Designing a minibinder against a Bacilli terminase

This site poses a mixed chemical problem. Its helices present aromatic and aliphatic side chains among many acidic ones, so a binder has to cover greasy surface without stranding the neighboring carboxylates away from water. The target is a terminase from Bacilli, possibly just one domain of it. Every structure and outcome here is computed rather than measured, and could be mistaken.

Target sequence: MPKETRNVRKQRLKNDLTAQLKRDGKLQSYWNDLVNDYLTFWEIKEKLKIDIERNGAMVIIKNGSQVFRKRNDAVVEMPKISKRMTDILEVLDIKSTIPDGDDEDDDY

Starting binder: SDEDEAEDRRVKRELAEILERKAKREDDSLSAAFARLFASARTRAELRQATRSLLRVAEKKDDPDSRELARIAREYLASN

This is the structural model for those sequences.
Amino acid sequence: MPKETRNVRKQRLKNDLTAQLKRDGKLQSYWNDLVNDYLTFWEIKEKLKIDIERNGAMVIIKNGSQVFRKRNDAVVEMPKISKRMTDILEVLDIKSTIPDGDDEDDDY
Amino acid sequence: SDEDEAEDRRVKRELAEILERKAKREDDSLSAAFARLFASARTRAELRQATRSLLRVAEKKDDPDSRELARIAREYLASN
Repeated sequence: MPKETRNVRKQRLKNDLTAQLKRDGKLQSYWNDLVNDYLTFWEIKEKLKIDIERNGAMVIIKNGSQVFRKRNDAVVEMPKISKRMTDILEVLDIKSTIPDGDDEDDDY
Repeated sequence: SDEDEAEDRRVKRELAEILERKAKREDDSLSAAFARLFASARTRAELRQATRSLLRVAEKKDDPDSRELARIAREYLASN
């Protein structure tokens, strides 16, 4: 039976972050709001990765009679999303031993 | 009590002012997140937790605002 890997991984990541907040005594509701924001950015990043994988880092743009190459918009947005995610982790005081999508990010 | 609550309000206001100024000046989502964290803290325990977290981040940075945040955080934690 195929598994819904992104949804399963998102829930596992949420559980791991929430468990770490609990271990740190970070029980105030805004800590959970930050976790939810992180997961939203994580999901956006996963979609950007898929876009780049399927369409490449450079795309052909046709505008009337003009044809030129530009960077995939997903490549442009990726570092912005990563920065937002890193900032949230820093507020949460999460060490790099629990990186976002670690098994999926090892794929080179 | 009442003196503790007044002190907590002062510390929250002082930290929030620095964090909000820093967030706006530098488009810094880290400072904005801390400002919201302090705004949502309702108990002394929550304020202490937020202040410890801010101190650990601020100590790693060397800009004047981060040094001031760390100073205020250390003073609060030592007294409370």

In the starting model, the binder's second helix lies against target Tyr30, Trp31 and Val91, while its third reaches target Lys26, Gln28 and Glu90.

Step 1. Incorporating A33R, L37M and D62T is predicted to boost affinity. Binder Ala33 only grazes the target, whereas Arg33 lies against target Leu34 and forms salt bridges with Asp33 and Asp37. Met37 keeps the leucine's packing on target Tyr30 and Trp31 but loses a backbone hydrogen bond to Gln28. Position 62 makes no lasting contact either way. Charge pairing is a plausible cause, but the pose also shifts and no change is tested alone. All three carry forward.

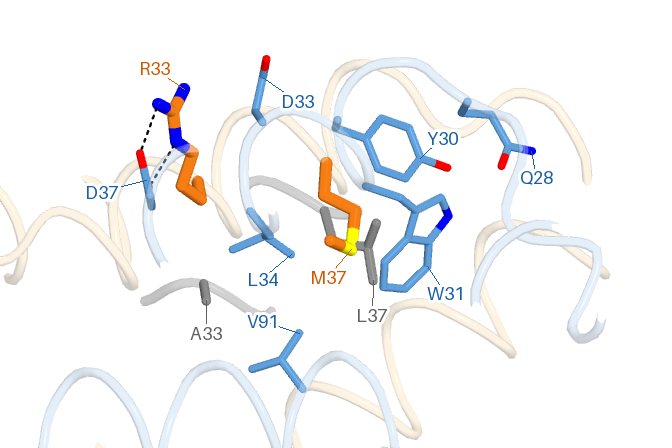
L37M and A33R near target Tyr30, Trp31, Asp33 and Asp37, with old side chains gray, new ones orange and target residues blue. Only one of the repeated predictions is pictured each time, with dashes for its possible hydrogen bonds; the text goes by what most predictions agree on, which may be fewer bonds.

Step 2. With R33Y and S53W in place, predicted binding is far weaker than for the best design so far, and no reliable pose emerges. Tyrosine cannot replace the arginine's salt bridges, and tryptophan puts a large ring where binder Ser53 hydrogen-bonds to the backbone of target Val91. Either could be responsible.

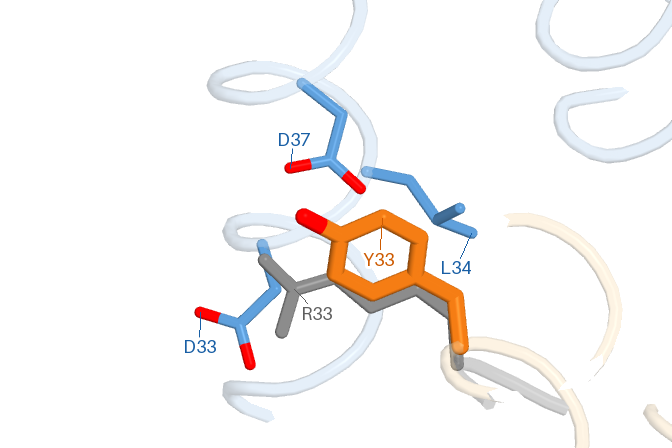
R33Y laid onto the earlier pose, beside target Asp33, Leu34 and Asp37.

Step 3. With S40Q, the binder's modelled hold on the target tightens. Serine and glutamine both rest against target Tyr30, but the longer side chain may cover more of the ring while keeping a polar tip. The change is kept.

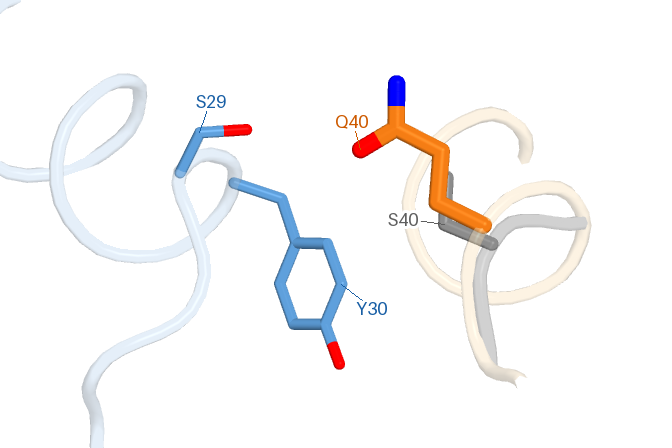
S40Q beside target Ser29 and Tyr30.

Step 4. The predicted binding call for A41L, R56Y and K60L is a large loss, with no dependable pose. Binder Arg56 and Lys60 normally pair with target Asp93 and Glu90, and neither replacement offers a charge. That is a likely cost, though leucine might also crowd target Tyr30, which Ala41 only brushes.

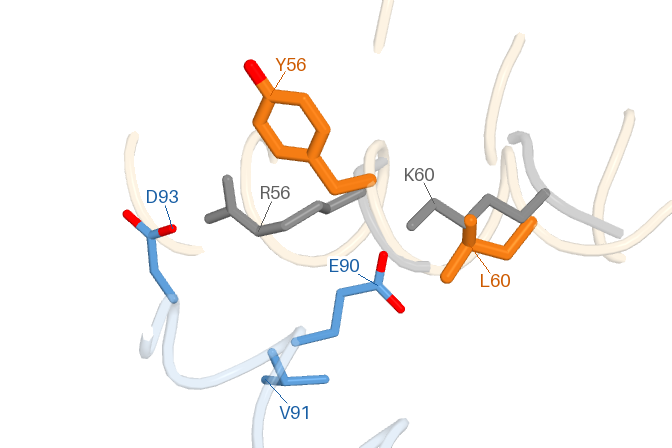
R56Y and K60L laid onto the earlier pose, near target Glu90, Val91 and Asp93.

Step 5. F34W and K60H, placed in the best design so far, shift computed binding sharply for the worse, leaving the pose uncertain. Tryptophan may be too big for the spot where binder Phe34 meets target Val91. Histidine, shorter than lysine and mostly neutral, is also a poor substitute in the salt bridge to target Glu90.

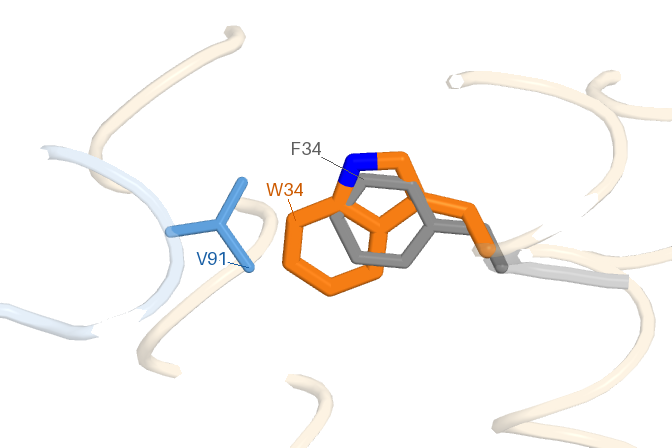
F34W next to target Val91.

Step 6. Relative to the best design so far, M37Q with V57I seems to strongly disfavor complex formation in the model, which finds no convincing pose. Glutamine brings a polar amide to where binder Met37 touches target Tyr30 and Trp31. Isoleucine adds bulk where Val57 already meets target Val91. The two effects cannot be separated.

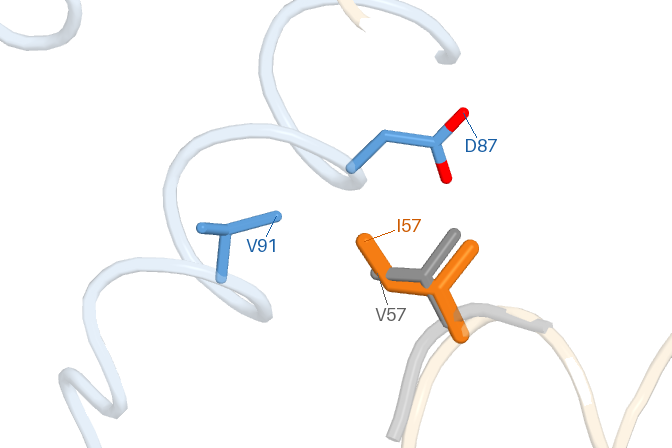
V57I laid onto the earlier pose, near target Asp87 and Val91.

Step 7. Incorporating R36K and M37L is expected to reduce affinity. Lys36 picks up a contact with target Tyr30 that the arginine lacks, and Leu37 touches the same rings as methionine. However, the pose shifts: binder Arg33 loses target Asp33, and binder Asp28 approaches the like-charged target Asp87. Methionine's flexibility may let the helix settle more favorably.

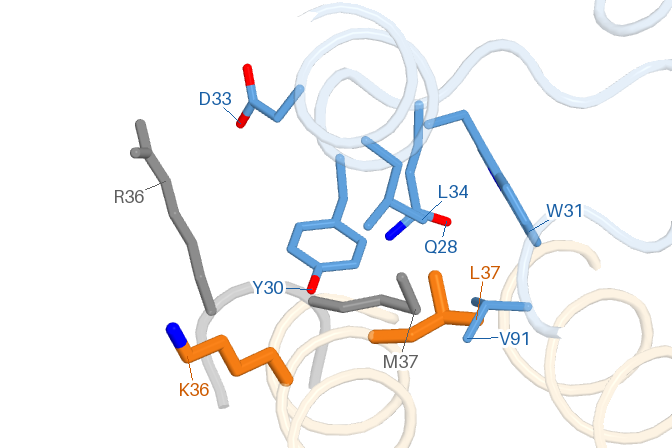
M37L and R36K near target Tyr30, Trp31 and Asp33.

Step 8. With S29A in place, predicted binding is weaker than for the best design so far. Binder Ser29 skims target Phe41 and Arg84, and alanine has no lasting contact. Elsewhere, binder Arg56 comes near the positive target Lys26. These small differences explain the loss only partly.

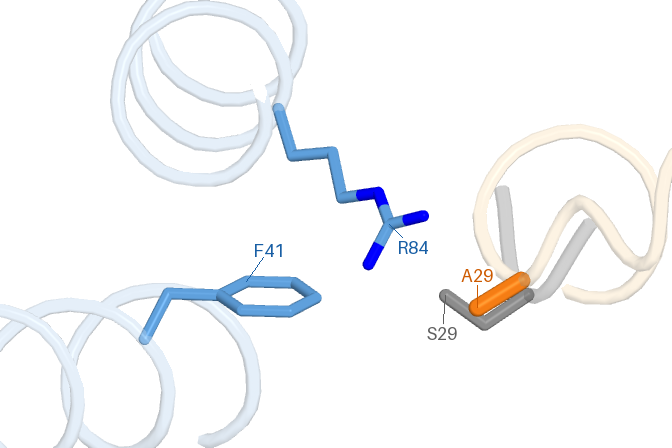
S29A near target Phe41 and Arg84.

Step 9. With D27I, the computed hold on the target loosens greatly. Binder Asp27, in the loop before the second helix, only just reaches target Arg84, and isoleucine makes no stable contact. The contacts do not account for so large a drop. Aspartate may support the loop's shape or attract the arginine from a distance.

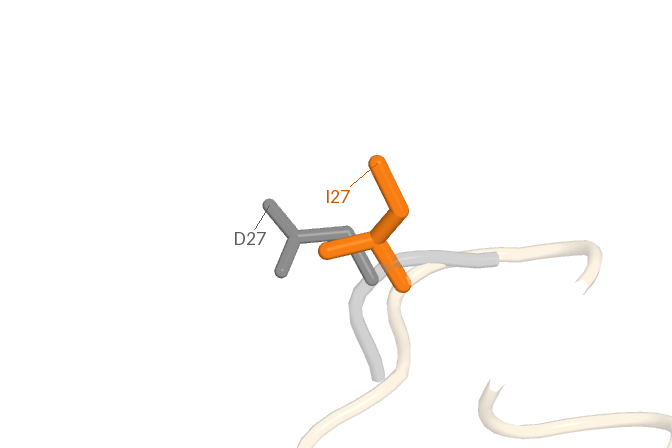
D27I, with no target residue close enough to draw.

Step 10. The predicted binding call for R21A is essentially no change. This position is on the binder's first helix, and neither side chain engages the target, which probably explains the indifference. Arg21 stays.

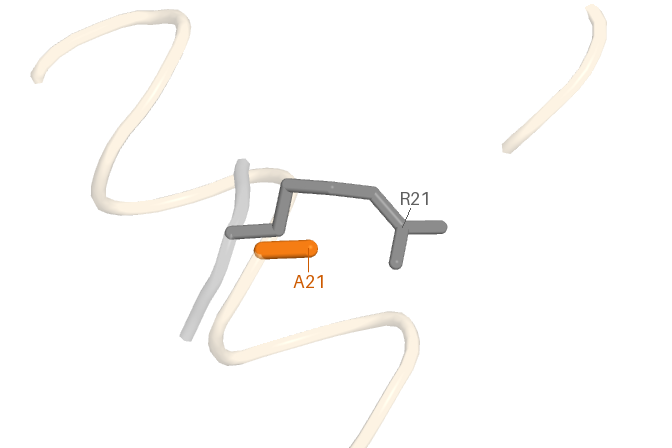
R21A, with no target residue near enough to show.

Step 11. D28W and R56M together leave modelled binding about where it was. Unlike the aspartate, Trp28 hydrogen-bonds to target Asp37 and packs against Phe41, Arg84 and Ile88. Met56 still touches target Asp93 but gives up that salt bridge and the hydrogen bond to the Glu90 backbone, while binder Arg33 loses target Asp33. Gains and losses may cancel, and neither change is kept.

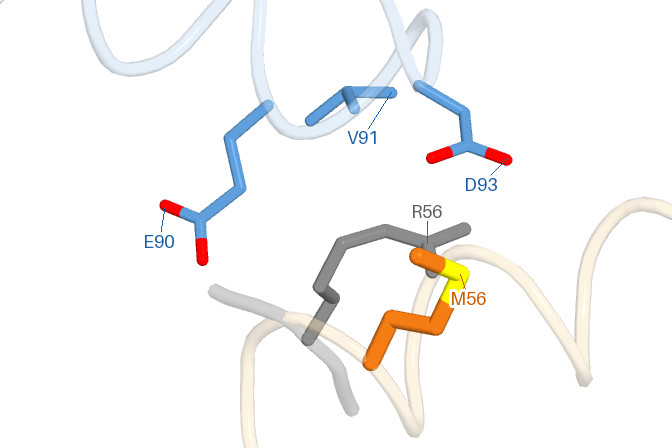
R56M near target Glu90, Val91 and Asp93.

Step 12. Relative to the best design so far, A50I with S53G seems to strongly favor complex formation in the model. Ile50 reaches target Tyr30, which alanine does not. Gly53 surrenders the serine's packing on target Trp31 and Val91 and its hydrogen bond, while binder Met37 gains target Leu34. Adding hydrophobic bulk at one spot and clearing room at another may seat the helices better. Both carry forward, with the credit undivided.

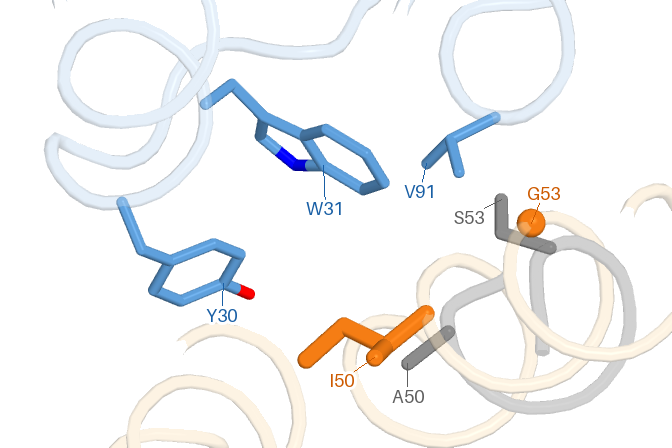
S53G and A50I near target Tyr30, Trp31 and Val91.

Step 13. Incorporating R33K and Q40F is predicted to lower affinity. Lys33 retains the salt bridges to target Asp33 and Asp37, and Phe40 sits on Tyr30 as glutamine does. Binder Leu30 loses target Asp87, and binder Gln49 moves its backbone hydrogen bond from target Gly25 to Asp24. The contacts point to no clear cause.

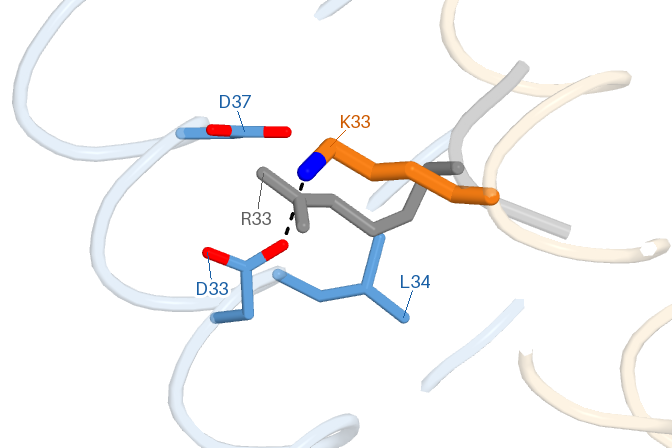
R33K beside target Asp33, Leu34 and Asp37.

Step 14. With S29P and E46Q in place, predicted binding is stronger than for the best design so far. Pro29 packs against target Phe41 and Arg84, which serine only skims, and the backbone of binder Asp27 gains a hydrogen bond to Arg84. Proline may also stiffen the start of the helix. Gln46 keeps the contact with target Gln28 while removing a negative charge near an acidic target. Either could help, and both are kept.

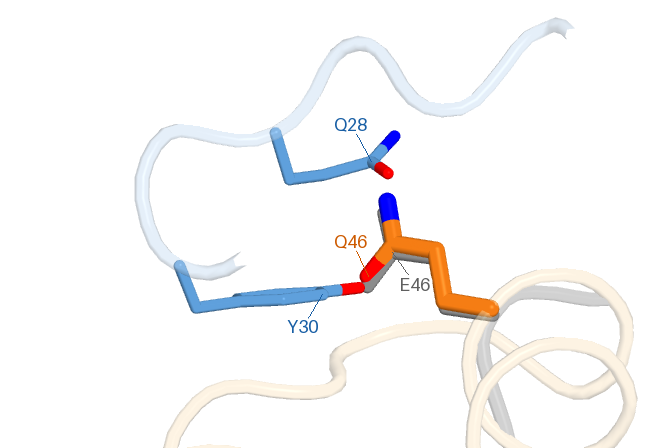
E46Q near target Gln28 and Tyr30.

Step 15. With L30F and V57A, the modelled hold loosens. Phe30 adds target Ile88 to the leucine's contacts with Asp87 and Val91, but Ala57 hardly reaches Asp87, Glu90 and Val91, all of which valine packs against. Binder Asp27 also loses its bond to target Arg84. The larger ring apparently does not make up for these losses.

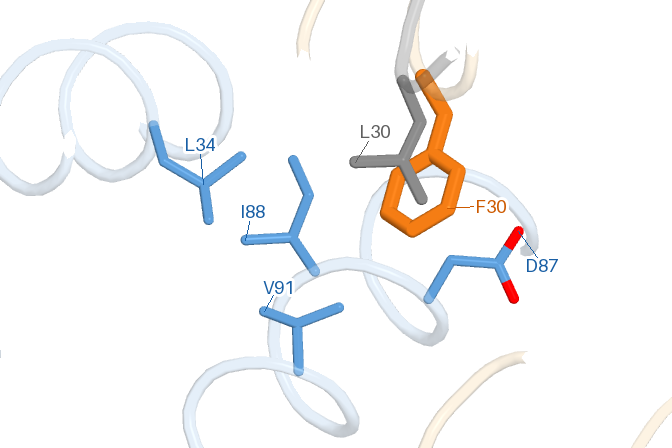
L30F among target Leu34, Asp87, Ile88 and Val91.

Step 16. The predicted binding call for R33K and Q46K is a large loss. Lys33 keeps the salt bridge to target Asp37 and touches Leu34, but lets go of Asp33. Lys46 still meets target Gln28, and binder Pro29 slips off target Phe41. Arginine's broad guanidinium may span the aspartates better, although lysine is never tested alone.

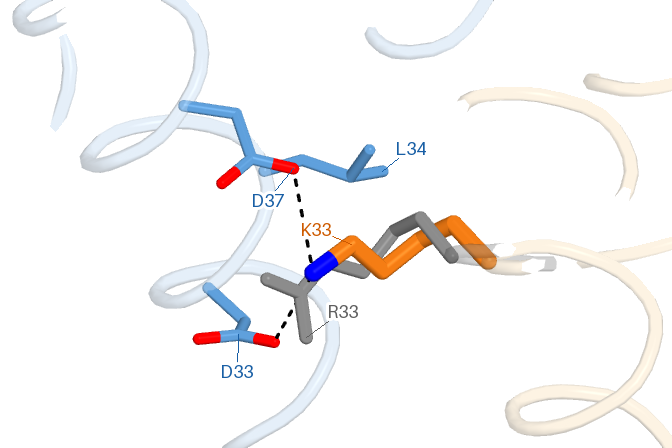
R33K near target Asp33, Leu34 and Asp37.

Step 17. M37L, Q46E and G53T, placed in the best design so far, shift computed binding heavily for the worse, with no trustworthy pose. Binder positions 37 and 46, facing target Tyr30 and Gln28 respectively, revert to their starting residues. Threonine adds a branched side chain where glycine leaves room by target Val91. Crowding is plausible but not isolated.

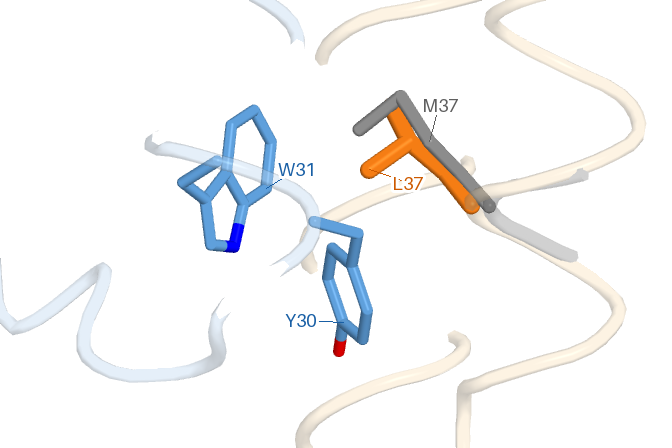
M37L laid onto the earlier pose, beside target Tyr30 and Trp31.

The best design overall comes from step 14 and carries S29P, A33R, L37M, S40Q, E46Q, A50I, S53G and D62T. Its predicted binding is far better than the starting design's, with a confidently modelled interface.

Final binder: SDEDEAEDRRVKRELAEILERKAKREDDPLSARFARMFAQARTRAQLRQITRGLLRVAEKKTDPDSRELARIAREYLASN

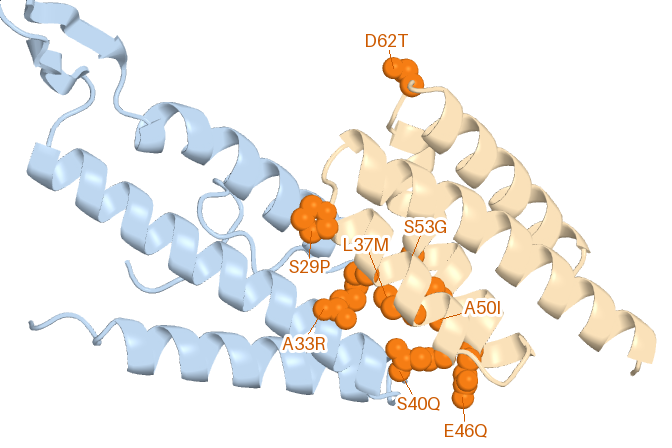
The whole final complex, with the target pale blue, the binder pale orange and side chains that differ from the start as orange spheres.

So what does this target want? The predictions favor a closely fitted hydrophobic center. Binder Met37, Ile50 and the polar-tipped Gln40 cover target Tyr30, with Met37 also on Trp31. Binder Leu30, Phe34 and Val57 surround target Val91, with a small residue, here glycine, at position 53. Binder Pro29 meets target Phe41 and Arg84.

Around that center, they favor positive side chains facing the target's acids: binder Arg33 for Asp33 and Asp37, Arg56 for Asp93, Lys60 for Glu90 and Lys61 for Asp87. Neutral binder Gln46 and Gln49 suit the target loop from Asp24 to Gln28.

The predictions argue against isoleucine in place of binder Asp27 and alanine at position 29. More tentatively, since these changes come in combinations, they disfavor extra bulk at binder positions 30, 34 and 53, resizing Val57, and replacing Arg33, Met37 or Lys60, even with close chemical relatives.